# Shaping a minibinder for phosphoglycerate mutase

The target was phosphoglycerate mutase from *Corynebacterium argentoratense*.

Target sequence: MARFALVRHGETPSNIDHLLDTAHPGADLTELGRTQAQEAGRNLSERGYTRIYSSRIARAIQTAQHTGIDYHGQLPGLEEISAGELEMRGDDDALRIYQGAFNSWVYDATPVAFDRAYTDFDHAILVPGGESYATFIDRFYPTITQLLDSGLDKFAIVSHGAAIRTFVANACDVDRQLIANSIYPNCGIVEITTDGPIGTWPVNLPTLTPR

Starting binder sequence: SDFDDYSLELLLIFYKFLAYILTLVKQGISLELAKETVYKIIDSNFDEEDSENLKDMFEYIFGGNSSDFDGKIEDEEDLEEALKFVSKKIDELS

In silico complex, binder last:
Amino acid sequence: MARFALVRHGETPSNIDHLLDTAHPGADLTELGRTQAQEAGRNLSERGYTRIYSSRIARAIQTAQHTGIDYHGQLPGLEEISAGELEMRGDDDALRIYQGAFNSWVYDATPVAFDRAYTDFDHAILVPGGESYATFIDRFYPTITQLLDSGLDKFAIVSHGAAIRTFVANACDVDRQLIANSIYPNCGIVEITTDGPIGTWPVNLPTLTPR
Amino acid sequence: SDFDDYSLELLLIFYKFLAYILTLVKQGISLELAKETVYKIIDSNFDEEDSENLKDMFEYIFGGNSSDFDGKIEDEEDLEEALKFVSKKIDELS
């Protein structure tokens, strides 16, 4: 049984401007984003975290580096859910289509057990040029399980808002309507305990803001 | 009903796409844009036969010709009623 933390990266200019910034390398942290990372690091340290990883996206790397927790490097597969052809848009239709796509994996989709066959819908790319549910799970889940299988029982990972929400909704015992209808804060900390089968894992959420 | 001619697997896919339209509408997308978005997704992710069958199911539900429910789908409530109708058909075949 392990406990691990998923941390949303700190604030970037793209967050301020409400842009769908999902591709590598991504925007750098703002000064506030670096301060948020320092605060998250203090909170993680108080909870006993001594090891932190990140996605390969600039804002996630910088967040991990500013936590003061021993940084163990970037891992593949932890990137934000791709916005595809909506990349760098900030208009309401783009934001709603993007949110609708990953919310269909959170709110209205029948949960896919990580060890069962994918349906044809799980392979559908819901945002043109983006990725499917199956692609997201196949890249994100193994990175986490490889850390768990390596014998680590406590670690933190810096990742991204939509990715964290989608993973939590599918891996944890959580109110899916709350997940779908809320905003995760920059540097919000989600703690997961691997107690029981995946899909039932206990989770401690940060304070969320209703949409 | 016309849905008796479709496999359980295809009905489940249709249900999930109909639920996706509801999700988009709840996010503030117009019904017209949500439908157009889903039709493009179907065309790009399924073969011609499955795409035609899925679209035929949508035209049946949206076209107002169903004796099984009021056929005009204009808002969230209509979409929720359509989902209930399809769910009942799925249960009948399960």
């Amino acid at each position: 049984m392990a406990r691990f933390a998923l941390v949303r990266h700190g604030e970037t200019p793209s967050n301020i401007d409400h842009l769908l910034d999902t591709a590598h390398p991504g925007a750098d942290l703002t000064e506030l984003g670096r301060t948020q990372a320092q605060e998250a690091g203090r909170n993680l340290s108080e909870r006993g975290y001594t090891r932190i990883y990140s996605s390969r996206i600039a804002r996630a790397i910088q967040t991990a580096q500013h936590t003061g927790i021993d940084y163990h490097g970037q891992l593949p597969g932890l990137e934000e859910i791709s916005a595809g052809e909506l990349e760098m848009r900030g208009d309401d239709d783009a934001l709603r289509i993007y949110q609708g796509a990953f919310n269909s994996w959170v709110y209205d989709a029948t949960p896919v057990a990580f060890d069962r066959a994918y349906t044809d819908f799980d392979h559908a790319i819901l945002v043109p040029g983006g990725e499917s549910y199956a692609t997201f799970i196949d890249r994100f889940y193994p990175t986490i399980t490889q850390l768990l299988d390596s014998g680590l029982d406590k670690f933190a990972i810096v990742s991204h808002g939509a990715a964290i929400r989608t993973f939590v909704a599918n891996a944890c015992d959580v109110d899916r309507q709350l997940i779908a209808n809320s905003i995760y804060p920059n540097c919000g900390i989600v703690e997961i305990t691997t107690d029981g089968p995946i899909g039932t894992w206990p989770v401690n959420l940060p304070t969320l803001t209703p949409r | 009903s016309d849905f008796d001619d479709y496999s359980l697997e295809l009905l489940l896919i249709f249900y999930k796409f109909l639920a996706y339209i509801l999700t988009l509408v709840k996010q503030g997308i117009s019904l017209e844009l949500a439908k157009e978005t889903v039709y493009k997704i179907i065309d790009s992710n399924f073969d011609e036969e499955d795409s035609e069958n899925l679209k035929d199911m949508f035209e049946y539900i949206f076209g107002g010709n169903s004796s099984d429910f009021d056929g005009k789908i204009e808002d969230e409530e209509d979409l929720e009623e359509a989902l209930k109708f399809v769910s009942k058909k799925i249960d009948e075949l399960s």

None of these binders was made or tested; all structures and binding effects are computed predictions.

## Binder helices 1 and 2

The substitution p.Leu24Tyr seemed to diminish predicted affinity sharply. In helix 1 of the binder, Leu24 had only grazed the target's Arg96, Ile97 and Gly100, and with tyrosine there the binder could not be placed reliably. Light contact need not mean spare room, and the rigid ring may have been too large for the gap. The starting design remained the baseline.

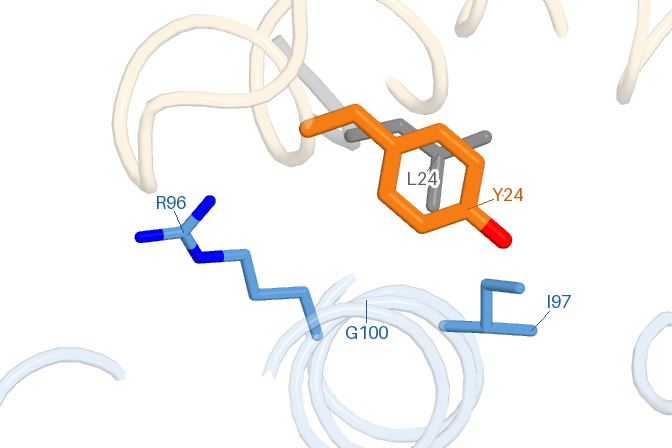
The p.Leu24Tyr site, with the old side chain in gray, the new one in orange, and target Arg96, Ile97 and Gly100 in blue. Dashes in these pictures mark polar contacts in a single prediction; some don't hold up in repeat predictions, and the text doesn't count them.

With p.Leu33Ala in place, modelled binding stayed about level. Leu33, in binder helix 2, had rested against target Asp93, whereas alanine made no lasting contact. The binder's Ile29 also lost Asp93, while its Tyr20 picked up target Gly100. A leucine lying against a charged residue probably contributed little, and the baseline was unchanged.

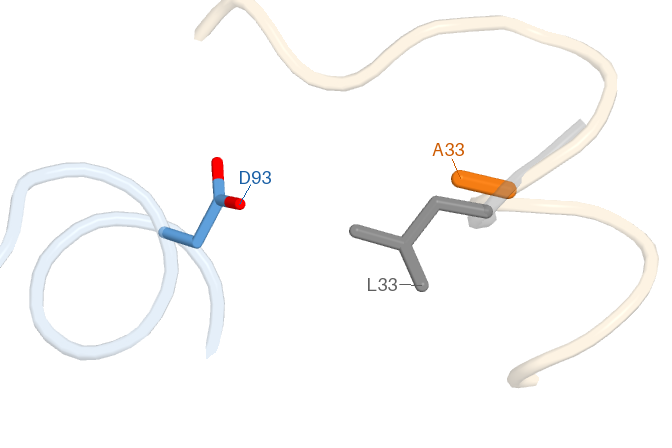
The p.Leu33Ala site beside target Asp93.

The p.Phe17Trp variant showed enhanced binding in the prediction. In binder helix 1, phenylalanine had leaned on target Phe121, while tryptophan reached Ala124 and Leu126 in a target loop. Binder Leu24 and Gln27 gained contact with target Gly100, and binder Leu33 with target Ile97, although binder Ile13 and Ile29 lost target Asp120 and Asp93, respectively. The broader ring plausibly covered the nonpolar loop residues better. This became the baseline.

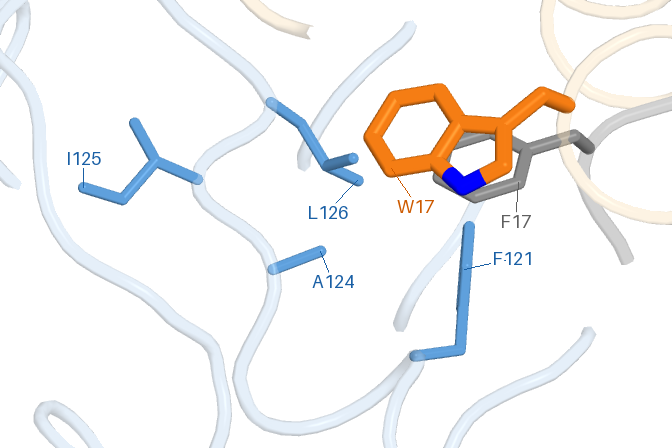
The p.Phe17Trp site with target Phe121, Ala124, Ile125 and Leu126.

Introducing p.Tyr20Arg appeared to weaken computed affinity greatly. Tyr20, in binder helix 1, had nestled against target Ala101, Ser104 and Leu126 and hydrogen-bonded to the Leu126 backbone. The arginine variant yielded no dependable bound structure and was dropped. A flexible, charged side chain was probably a poor match for this uncharged site.

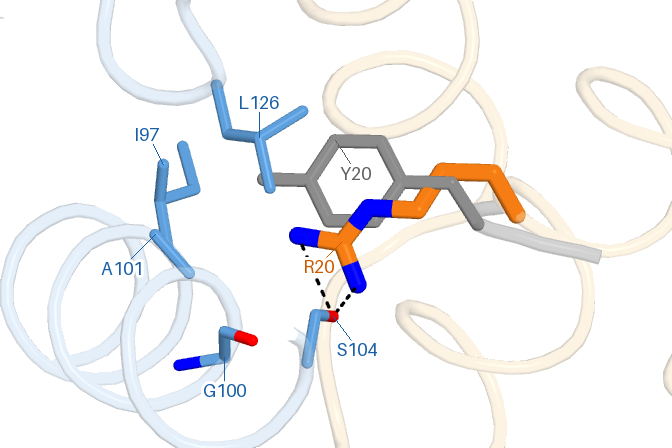
The p.Tyr20Arg site with target Ala101, Ser104 and Leu126.

With p.Tyr20Gly, predicted binding fell steeply. Glycine removed both the ring and the hydroxyl, and again no trustworthy complex emerged. Glycine can also destabilize a helix, but together with the arginine result, this suggested that tyrosine's fit between the target's helix and loop mattered. The baseline kept Tyr20.

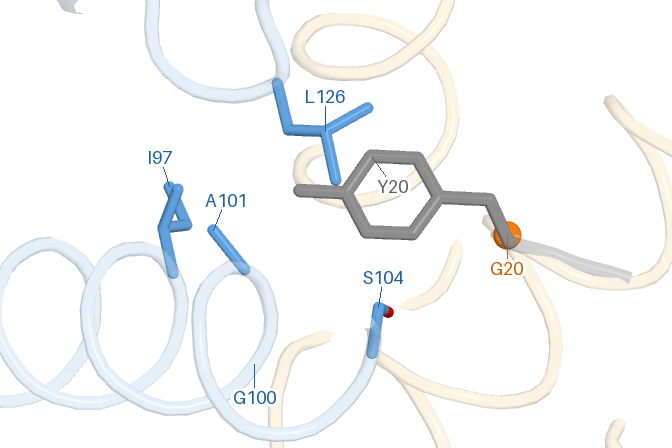
The p.Tyr20Gly variant laid onto the earlier design's pose, near target Ala101, Ser104 and Leu126.

## Binder helix 2 and the loop before it

For the p.Ser44Gln variant, modelled binding was greatly enhanced. Ser44, in binder helix 2, had no consistent hold on the target. Glutamine lay against target Pro128 and formed hydrogen bonds with Glu85 and the Gly129 backbone, its extra length apparently bringing a polar group within reach. Binder Thr37 also gained contact with target Ile97 and Pro128, and binder Asn45 with target Ile125. Gln44 joined Trp17 in the baseline.

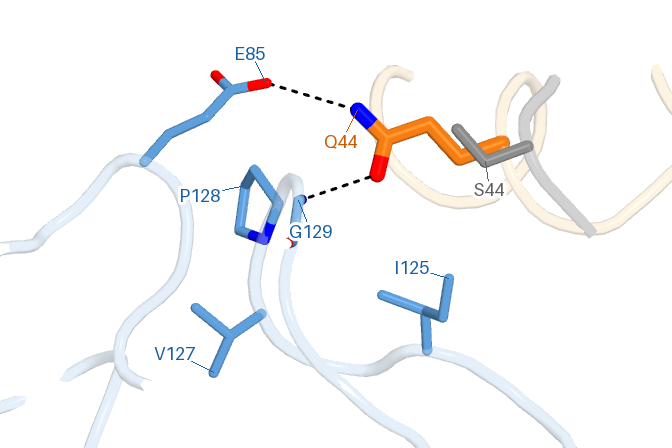
The p.Ser44Gln site with target Glu85, Pro128 and Gly129.

The substitution p.Ile29Val seemed to enhance predicted affinity. From the loop between binder helices 1 and 2, both side chains touched target Arg96 and Ile97. Elsewhere, binder Gln27 gained a hydrogen bond to target Asn103, while binder Gln44 lost its bond to target Glu85 and binder Thr37 parted from target Ile97. The smaller valine may have let the binder settle more comfortably, though these mixed changes offered no clear explanation. It was carried forward.

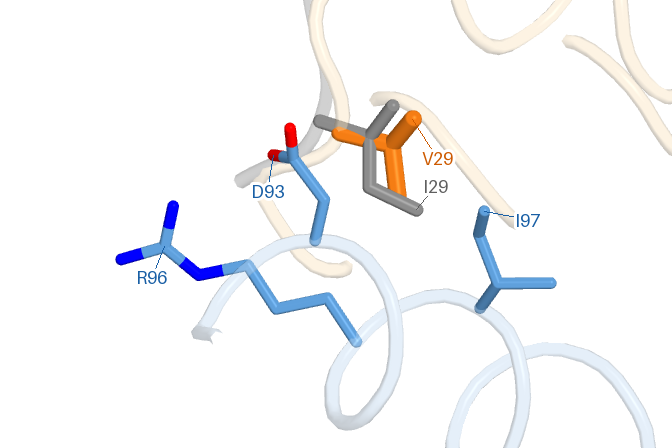
The p.Ile29Val site with target Asp93, Arg96 and Ile97.

With p.Val29Met in place, computed binding dropped sharply. Methionine only brushed target Arg96 and Ile97, where valine had sat firmly. Binder Lys16 and Thr23 made new contacts, but binder Tyr20 lost its packing with target Ala101 and its hydrogen bond to the Leu126 backbone. Across isoleucine, valine and methionine, the site appeared to prefer a compact, branched side chain, so Val29 stayed.

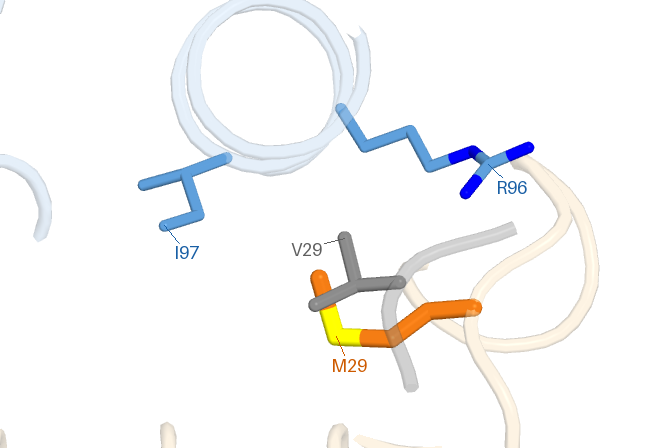
The p.Val29Met site with target Arg96 and Ile97.

Introducing p.Ile41Trp appeared to cut predicted affinity severely. Ile41, in binder helix 2, had pressed against target Leu126 and Pro128, and the tryptophan variant found no convincing placement. Its bulky ring probably crowded the target loop, and it was not kept.

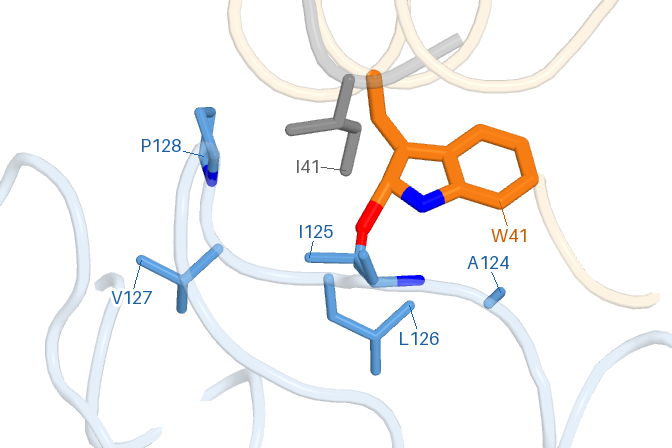
The p.Ile41Trp site along target residues Ala124 to Pro128.

With p.Gln44Arg, modelled binding fell far below the baseline. Arginine still touched target Pro128 but lacked glutamine's hydrogen bond to the Gly129 backbone. Binder Tyr20 also lost its bond to target Leu126, and binder Thr37 its contact with target Pro128. No salt bridge to target Glu85 appeared, suggesting that glutamine's length and bonding geometry mattered more than a complementary charge. Gln44 was retained.

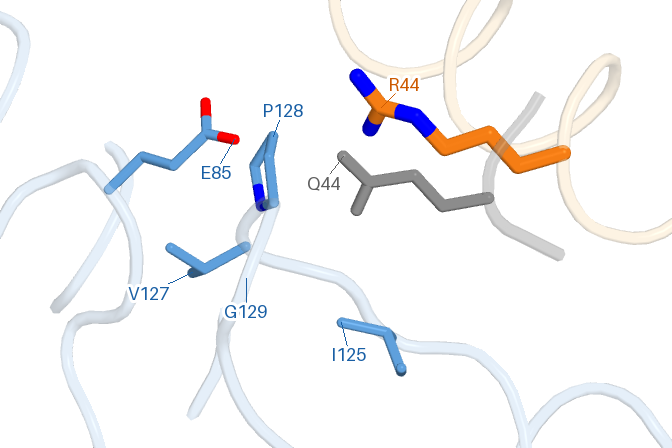
The p.Gln44Arg site with target Glu85, Pro128 and Gly129.

The p.Ile41Val variant was predicted to bind more tightly. Valine kept isoleucine's contacts with target Leu126 and Pro128 and added Val127. Binder Gln44 regained its hydrogen bond to target Glu85, and binder Thr23 met target Ser104. Trimming the side chain may have let helix 2 sit closer to the loop, which would also fit the tryptophan result. Val41 entered the baseline.

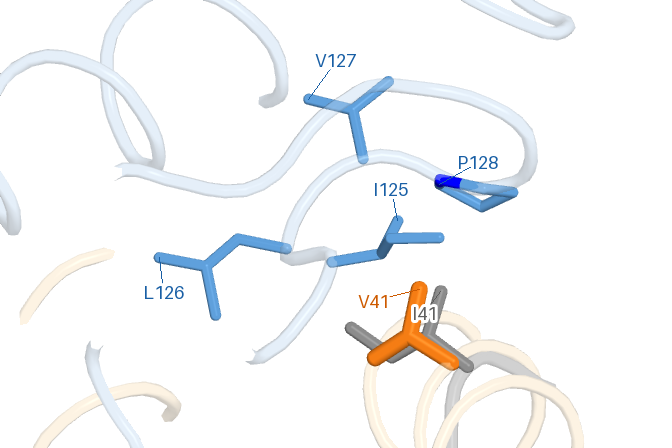
The p.Ile41Val site with target Leu126, Val127 and Pro128.

## Along the target helix

The substitution p.Thr23Ile seemed to leave predicted affinity intact. In binder helix 1, threonine had touched target Gly100, Asn103 and Ser104. Isoleucine kept Gly100 and Ser104, while binder Gln27 gained a hydrogen bond to target Gln99. The threonine hydroxyl therefore looked dispensable, but with no clear gain the baseline kept Thr23.

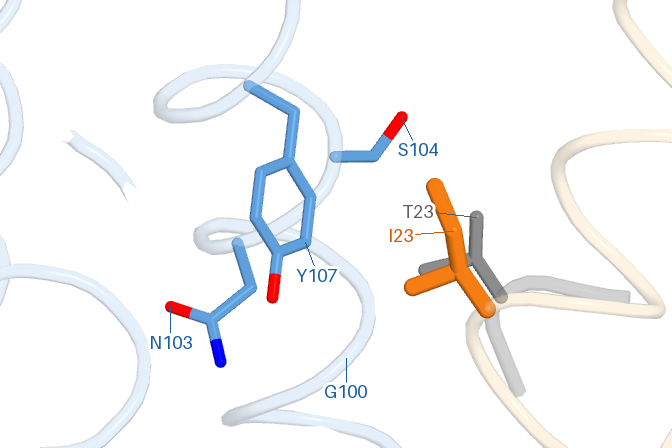
The p.Thr23Ile site with target Gly100, Asn103, Ser104 and Tyr107.

With p.Leu33Tyr in place, computed binding fell. Like leucine, tyrosine reached from binder helix 2 to target Asp93 and Ile97. Farther along that helix, Thr37 gained target Ile97 while Val41 lost target Leu126. Since alanine had been tolerated earlier, the added bulk may have been the problem, nudging the helix out of position. Leu33 stayed.

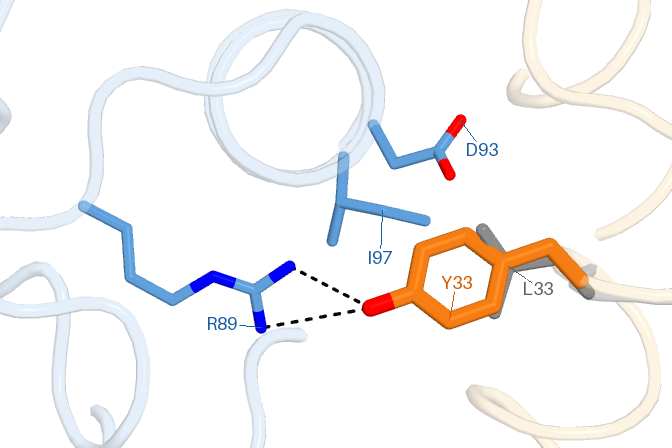
The p.Leu33Tyr site with target Arg89, Asp93 and Ile97.

In the p.Gln27Asn variant, modelled binding was roughly preserved. At the end of binder helix 1, glutamine had contacted target Gln99 and Gly100 and hydrogen-bonded to Asn103. The shorter asparagine kept the Gly100 and Asn103 interactions, exchanging Gln99 for a hydrogen bond to the target's Arg96 backbone. The trade seemed about even, and the baseline did not change.

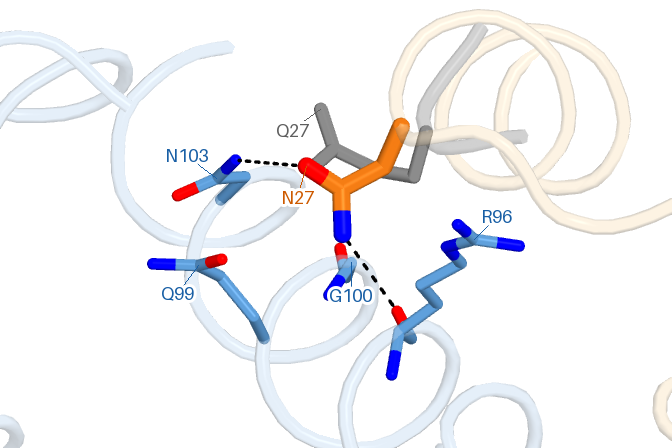
The p.Gln27Asn site with target Arg96, Gln99, Gly100 and Asn103.

## Binder helix 3

Introducing p.Asn53Ile appeared to leave predicted affinity much as it was. Neither side chain engaged the target consistently from binder helix 3, which probably explained the indifference. A salt bridge appeared between binder Lys16 and target Asp108 without evident benefit, and the substitution was not carried forward.

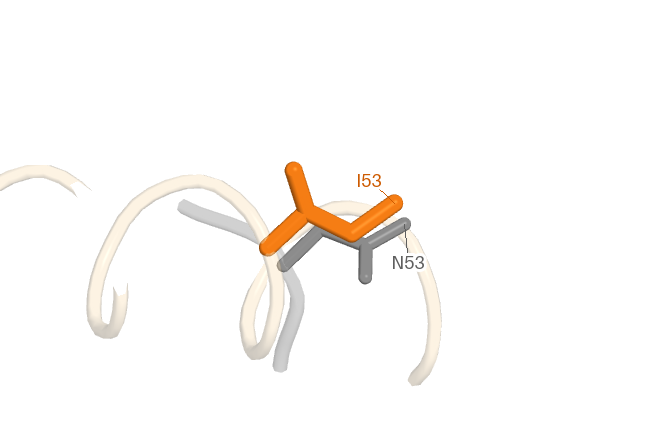
The p.Asn53Ile site, with no target residue close enough to be drawn.

## The whole interface

The best design overall was p.Phe17Trp/p.Ile29Val/p.Ile41Val/p.Ser44Gln. It was predicted to bind far better than the starting design, and its interface was modelled with confidence.

Final binder sequence: SDFDDYSLELLLIFYKWLAYILTLVKQGVSLELAKETVYKVIDQNFDEEDSENLKDMFEYIFGGNSSDFDGKIEDEEDLEEALKFVSKKIDELS

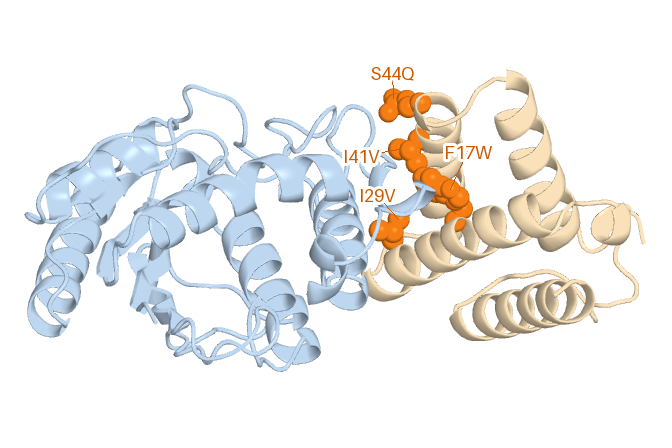
The final complex, with the target in pale blue, the binder in pale orange and the side chains that differ from the start as orange spheres.

The predictions favored a binder that gripped both the target's helical stretch from Asp93 to Ser104 and its loop from Ala124 to Gly129. On binder helix 1, that meant aromatic side chains: tryptophan at 17 to cover target Phe121, Ala124 and Leu126, and tyrosine at 20 to bridge helix and loop while bonding to the loop's backbone. At binder positions 29 and 41, compact valines did best among the residues tried, facing target Arg96 and Ile97 and target Leu126 to Pro128, respectively. At binder position 44, the preference was for glutamine, a neutral amide long enough to reach target Glu85 and the Gly129 backbone.

The models were more forgiving of isoleucine at binder positions 23 and 53, asparagine at 27 and alanine at 33. They argued against replacing the binder's Tyr20 with arginine or glycine, against large rings at 24, 33 and 41, and against methionine at 29 or arginine at 44.